# Designing a minibinder against a Caudoviricetes holin

Target, a holin from Caudoviricetes: MIKLEFLKAVLEWINTPWKLVGFVLATLILGGAYTVYEYRDSFIQSYISRGTVSMDTTKIPEAVSFLKERDEVNAVYVWSVDLEANRRWLVHSTSKAPEVTSYQLFTDSVQQVQIIVKLLDAQIACSNITDDNIVLNIYKQSGNYMCAVAVPPYMGKFLGIIVVTLNEEPTETVKRELMSRLKLSSATLTKTQ

Starting minibinder: DEEIEELLKIEYKDETVKKLVRYLLRVGVPAKIIKEIYRKAGDNPVRFAKLFVKYYRRAKEKQ

Folding the sequences together gives this model.
């Protein structure tokens, strides 16, 4: 608890704009130090992770609009991923979202495992949807072909997945354009601190 | 080092298993552990992926 006398003395000391800036900075530094102390285990874990990277979900509308500029794109799905937990969460869908939005990342579907492993290996994967699996069936409601990109679009972290669905496998020219758009969309969602 | 050479000499029947082995090597999982995963899962990509997640978490916790 801050004593009233201390607060009053600080307010009387502030008599120039520069002193006010200094007081605000000092308060932020002390508040930051307190926060670091209270949550030091979380900060240590982030520091050990090196090159803190996160997925910026506020950029999802921008990425979706960019992807949907192509007429071949039926729907866009964005997933949050936790590889260590073997889980994924549907965070955005341009088509009807299912009631359950959390699923296993690796399932009993060979096709889904292959798609995820290709995302780990090459950050991009395209496939016809042939297996009967709860996640793949979500996509099948909006198309028979899918392309996906890992977030971030480079090796090292696996934080999310952007999926686009199409009626059928596109021409090679359209596929390359979609892959390029997917990688740019993933980069847009990638936040480096 | 000798364990890594043995893993690279294995002719994996499934391309997905091969990619997972290469990924585990790249993230720094000890080759001995990767061999144990392969011994348990063989060339079954579904089983390998589930075991891969378990050992991937353990490797990250040690680093």
């Amino acid at each position: 608890m801050i004593k009233l006398e201390f607060l009053k003395a600080v307010l009387e000391w502030i008599n120039t704009p520069w002193k006010l800036v200094g007081f605000v900075l000092a308060t932020l530094i002390l508040g930051g130090a307190y926060t670091v102390y209270e949550y030091r285990d979380s900060f240590i874990q982030s520091y050990i992770s090196r090159g803190t990277v996160s997925m910026d979900t506020t950029k999802i509308p921008e990425a979706v609009s960019f992807l949907k500029e192509r007429d071949e794109v039926n729907a866009v799905y964005v997933w949050s991923v936790d590889l260590e937990a073997n889980r994924r969460w549907l965070v955005h869908s341009t088509s009807k979202a299912p009631e359950v939005t959390s699923y296993q990342l690796f399932t009993d579907s060979v096709q889904q495992v292959q798609i995820i492993v290709k995302l780990l290996d090459a950050q991009i994967a395209c496939s016809n949807i042939t297996d009967d699996n709860i996640v793949l069936n979500i996509y099948k409601q909006s198309g028979n072909y899918m392309c996906a990109v890992a977030v971030p679009p480079y090796m090292g972290k696996f934080l999310g997945i952007i999926v686009v669905t199409l009626n059928e496998e596109p021409t090679e020219t359209v596929k390359r354009e979609l892959m390029s758009r997917l990688k740019l969309s993933s980069a847009t969602l990638t936040k480096t601190q | 080092d000798e364990e890594i050479e043995e893993l690279l000499k294995i002719e994996y029947k499934d391309e997905t298993v091969k990619k997972l082995v290469r990924y585990l090597l790249r993230v720094g999982v000890p080759a001995k552990i990767i061999k144990e995963i392969y011994r348990k899962a063989g060339d079954n990509p579904v089983r390998f992926a589930k075991l891969f997640v378990k050992y991937y978490r353990r490797a990250k916790e040690k680093q």

All structures and binding outcomes here are computed predictions, and none has been measured.

## Binder helices 2 and 4

Step 1 makes two changes, K19E and K50N. Binder K19, in helix 2, rests against target V117 and D121, while K50, in helix 4, forms a salt bridge with target D108. Suppose we claim that the pair impairs recognition of the target. True?

Result: True, predicted recognition is impaired. E19 only grazes target V117 and K118, and N50 only brushes the area around target F106. Removing positive charge near two aspartates may be responsible, though neither change is tested alone.

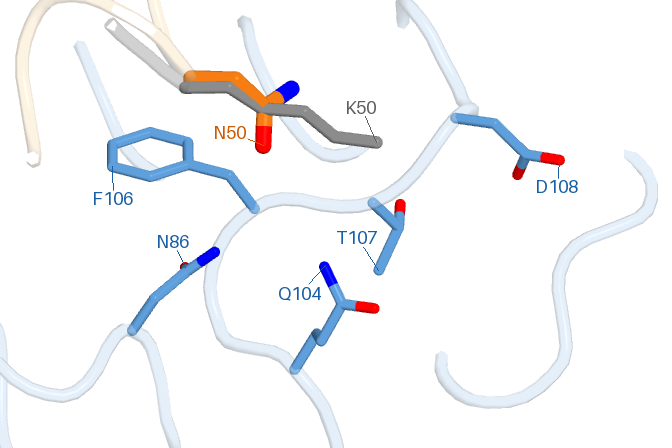
K50N near target F106, T107 and D108, with the old side chain gray, the new one orange and target residues blue. Only one of the repeated predictions is pictured each time, with dashes for its possible hydrogen bonds; the text goes by what most predictions agree on, which may be fewer bonds.

Step 2 tries L20R and A49P. Binder L20 lies against target V117, and A49 against target F106. What is the expected effect on binding?

Result: Binding is expected to diminish sharply, and no reliable binding arrangement emerges. Arginine brings charge to a hydrophobic contact, and proline tends to disrupt helices, so either could be at fault.

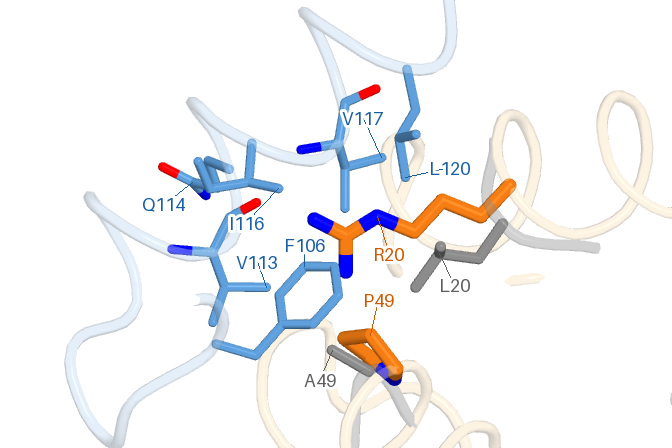
L20R and A49P overlaid on the earlier pose, near target F106, V117 and L120.

Step 3 tries K19Y, replacing the lysine that meets target V117 and D121. Would you expect it to destabilise the complex?

Result: Yes, the complex is predicted to be less stable. Y19 touches the same two residues, so the contacts do not explain the decline.

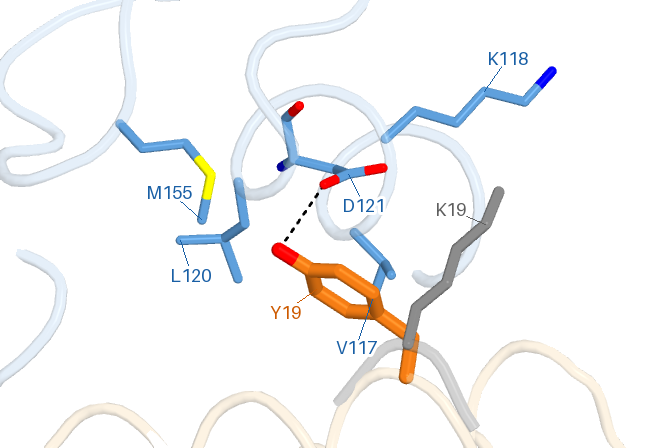
K19Y beside target V117, K118 and D121.

Step 4 makes R26Q, further along helix 2, where the arginine leans on target M155. True or false: this impairs recognition?

Result: False, predicted recognition holds about steady. Q26 still meets M155, and binder K60 gains contact with target E84. A methionine contact probably needs no charge. The starting design remains the running best.

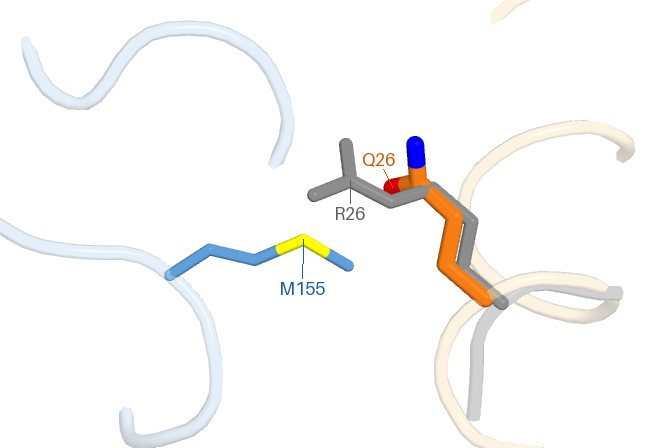
R26Q beside target M155.

## Around target L83 and V117

Step 5 pairs V53I with Y56L in helix 4. Binder V53 touches target E84, N86 and F106, and Y56 touches target L83 and E84. How should binding respond?

Result: Binding is expected to improve, and this becomes the running best. I53 reaches L83 while keeping N86 and F106, and L56 stays on L83. Both leave E84, which binder K60 now touches. Aliphatic side chains may fit better around L83, but the credit belongs to the pair.

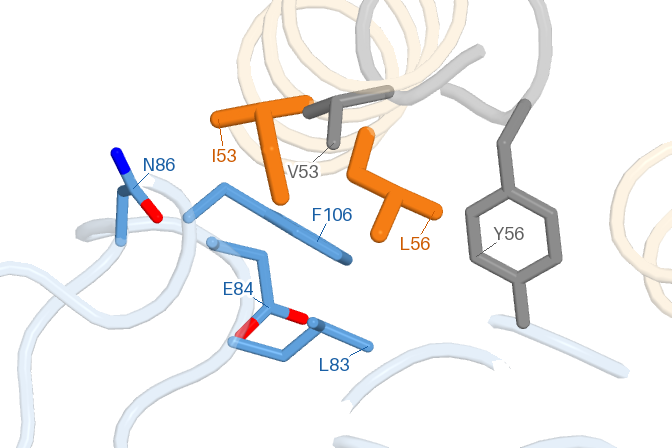
V53I and Y56L among target L83, E84, N86 and F106.

Step 6 makes L20A, shortening the leucine that sits against target V117. Would you expect a less stable complex?

Result: No, the complex is predicted to be more stable, and L20A joins the running best. A20 hardly reaches V117, and binder K19 loses its contact with that residue. Less bulk may let helix 2 settle more comfortably against the target.

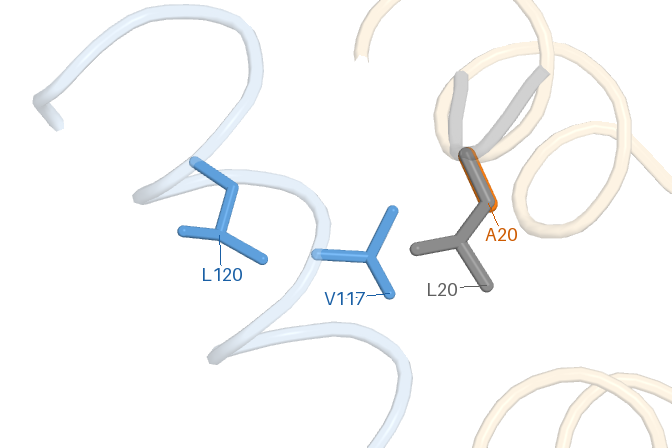
L20A near target V117 and L120.

Step 7 tries K19L. In the running best, binder K19 touches target D121 and K118, the latter bringing two positive charges close together. The claim is that this change impairs recognition. Does it hold?

Result: No, predicted recognition is about the same, and the change is not kept. L19 retains contact with D121. Relief from repulsion by K118 may offset the lost attraction to D121.

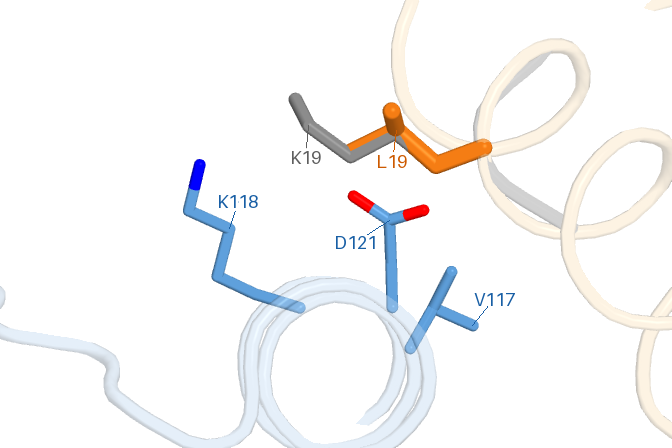
K19L beside target V117, K118 and D121.

Step 8 combines R26H and I53T. Binder R26 now rests on target M155 and engages target D121 through a salt bridge and a hydrogen bond to its backbone. Binder I53 touches target L83, N86 and F106. What effect on binding do you expect?

Result: Little effect is predicted, and neither change is kept. H26 holds only M155, while T53 keeps all three neighbours. New contacts may compensate for the lost bonds: binder Y23 meets target L83, binder V27 meets target G156, and binder K60 forms a salt bridge with target E84.

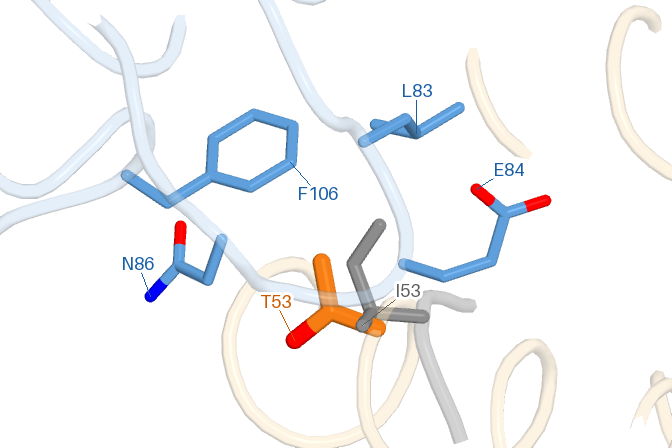
I53T among target L83, E84, N86 and F106.

## Binder helix 3 and its neighbours

Step 9 makes I37L in helix 3, where the isoleucine has no consistent contact with the target. Would this destabilise the complex?

Result: No, predicted stability stays much the same, and the change is set aside. L37 makes no lasting contact either, as one might expect of a conservative swap away from the interface.

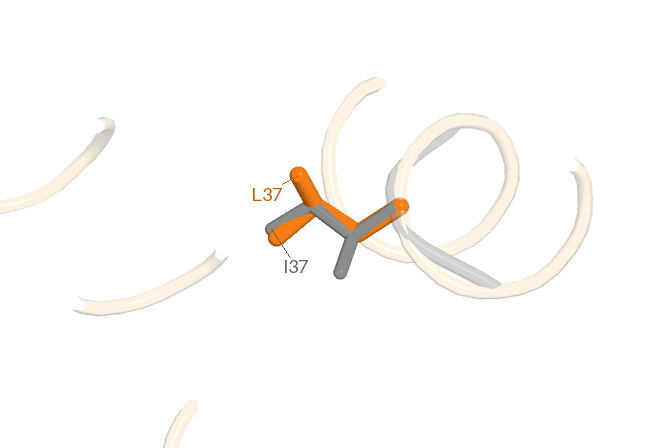
I37L with the two designs superimposed and no target residue near enough to draw.

Step 10 tries A20W and V46T. Binder A20 just grazes target V117, and V46, in helix 4, sits against target D108 and V110. Is it true that these changes impair recognition?

Result: True, predicted recognition is severely impaired, with no dependable placement on the target. Tryptophan may crowd a position where alanine did better than leucine. Threonine also puts a hydroxyl group near hydrophobic V110, and the two effects cannot be separated.

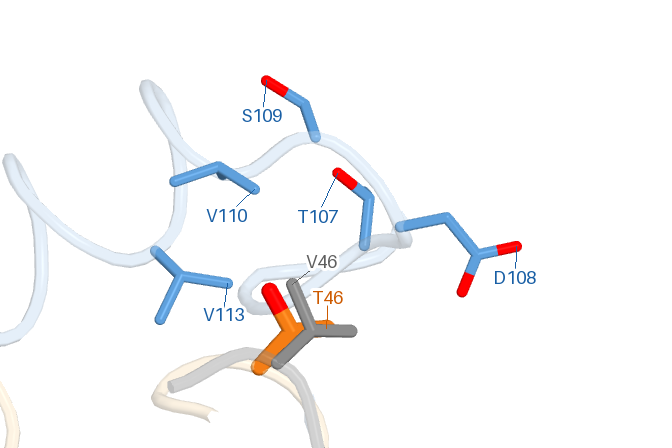
V46T overlaid on the earlier pose, near target D108, V110 and V113.

## Around target F106 and D121

Step 11 makes F52M in helix 4. In the running best, this phenylalanine lies against target L120. What should happen to binding?

Result: Binding is expected to strengthen, and F52M is carried forward. M52 rests on target F106 instead of L120. Methionine is hydrophobic but flexible, so it may fit against the F106 ring more easily than a rigid phenylalanine does.

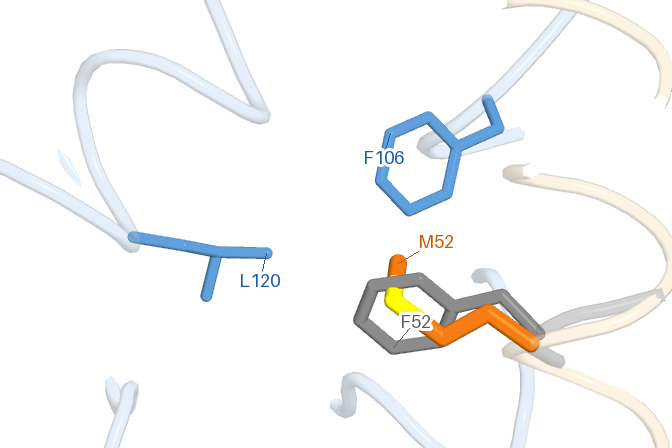
F52M near target F106 and L120.

Step 12 pairs K19H with I53L. Binder K19 touches target K118 and D121, and I53 now touches target L83 and F106. Would you expect the complex to be destabilised?

Result: No, predicted stability hardly moves, and the running best stands. H19 keeps both neighbours and hydrogen-bonds to D121, which binder R22 and Y23 also come to touch. L53 adds target N86. These extra contacts bring no clear gain.

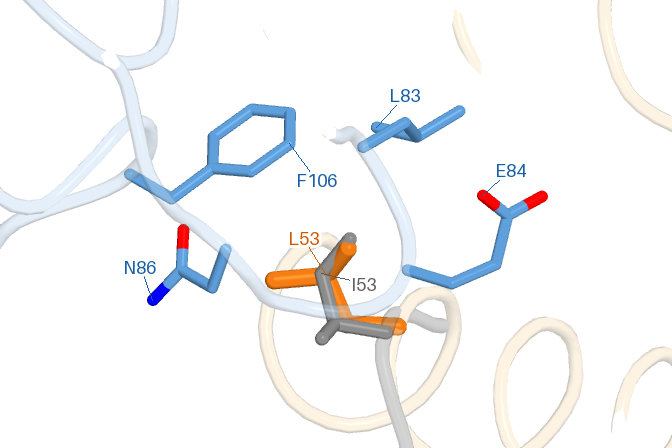
I53L among target L83, E84, N86 and F106.

Step 13 tries A49E, replacing the alanine that sits against target F106. Consider the statement that this impairs recognition. True?

Result: True, predicted recognition suffers greatly. The binder adopts a different pose, with E49 against target S180, K183 and L184. A longer, charged side chain probably cannot be accommodated against the F106 ring.

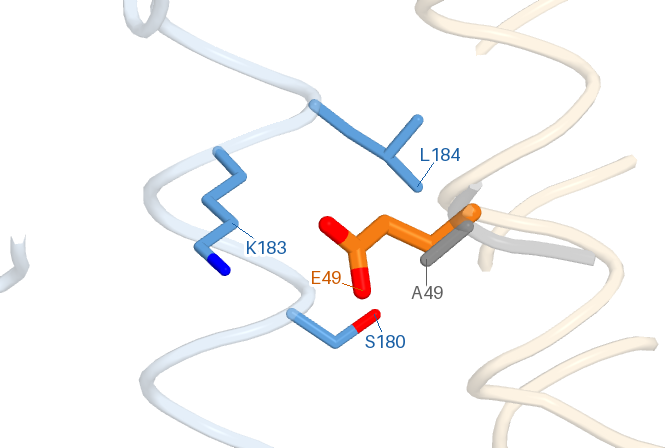
A49E with the two designs superimposed, near target S180, K183 and L184.

Step 14 makes R26S, removing the arginine that rests on target M155 and bonds to the side chain and backbone of target D121. What is the expected effect on binding?

Result: Essentially none is expected, and the change is not kept. S26 loses the bonds to D121 but still touches M155. Together with the glutamine and histidine variants, this suggests that the arginine's bonds contribute little overall.

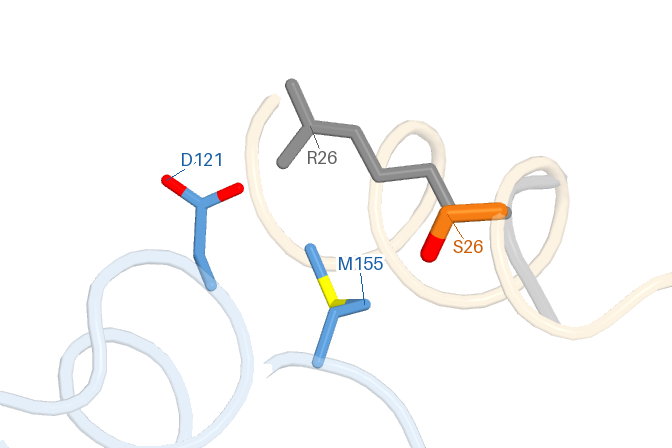
R26S near target D121 and M155.

## The two ends of binder helix 4

Step 15 combines P45G and R57Q. Binder P45 lightly touches target V110 and V113, while R57 lies against target E84 and hydrogen-bonds to its backbone. Would you expect a less stable complex?

Result: Yes, the complex is predicted to be destabilised. G45 only grazes V113, and Q57 only grazes E84, without the hydrogen bond. Binder V46 gains target V113, but binder T16 loses target Q114. The lost bond, added flexibility from glycine, or both could account for the decline.

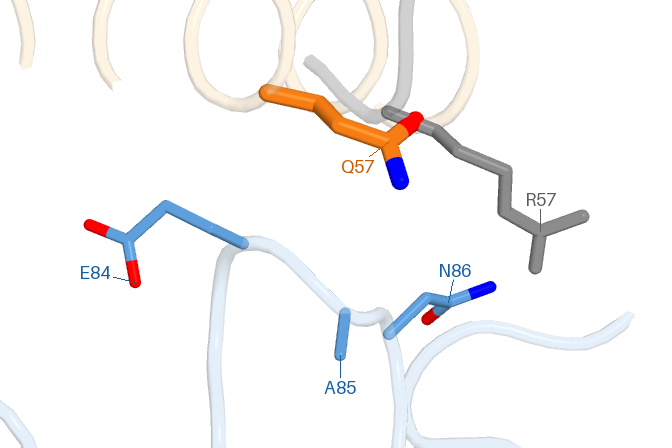
R57Q near target E84, A85 and N86.

## What this target wants from a binder

The best design overall comes from step 11 and carries L20A, F52M, V53I and Y56L. It is predicted to bind far better than the start, with a confidently modelled interface.

Final sequence: DEEIEELLKIEYKDETVKKAVRYLLRVGVPAKIIKEIYRKAGDNPVRFAKLMIKYLRRAKEKQ

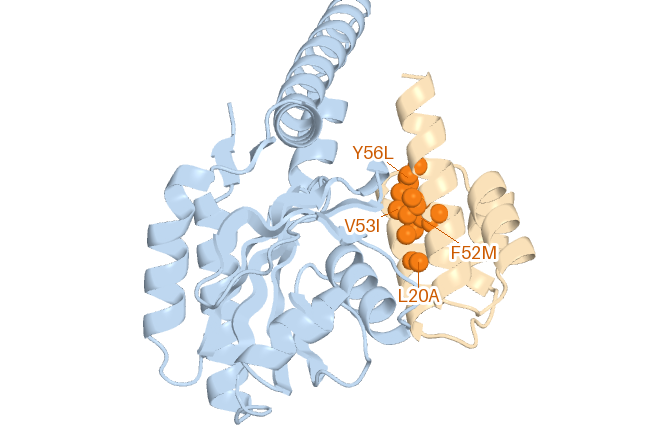
The final complex, with the target pale blue, the binder pale orange and side chains that differ from the start shown as orange spheres.

The predictions favor a hydrophobic face on binder helix 4 covering target L83 and F106: small A49, flexible M52, and aliphatic I53 and L56. Position 53 also accepts threonine or leucine in the combinations tried. On either side, binder V46 meets target D108 and V110, while binder R57 and K60 meet target E84.

On helix 2, the predictions favor a small residue at position 20, near target V117. Binder T16 touches target Q114 and V117, and binder Y23 touches target L120. Binder K19, R22 and R26 gather around target D121, although position 26 tolerates several polar side chains and position 19 accepts leucine.

The predictions disfavor glutamate at binder position 49 and tyrosine at 19. They also warn against K19E with K50N, L20R with A49P, A20W with V46T, and P45G with R57Q, though the individual shares within those pairs remain unknown.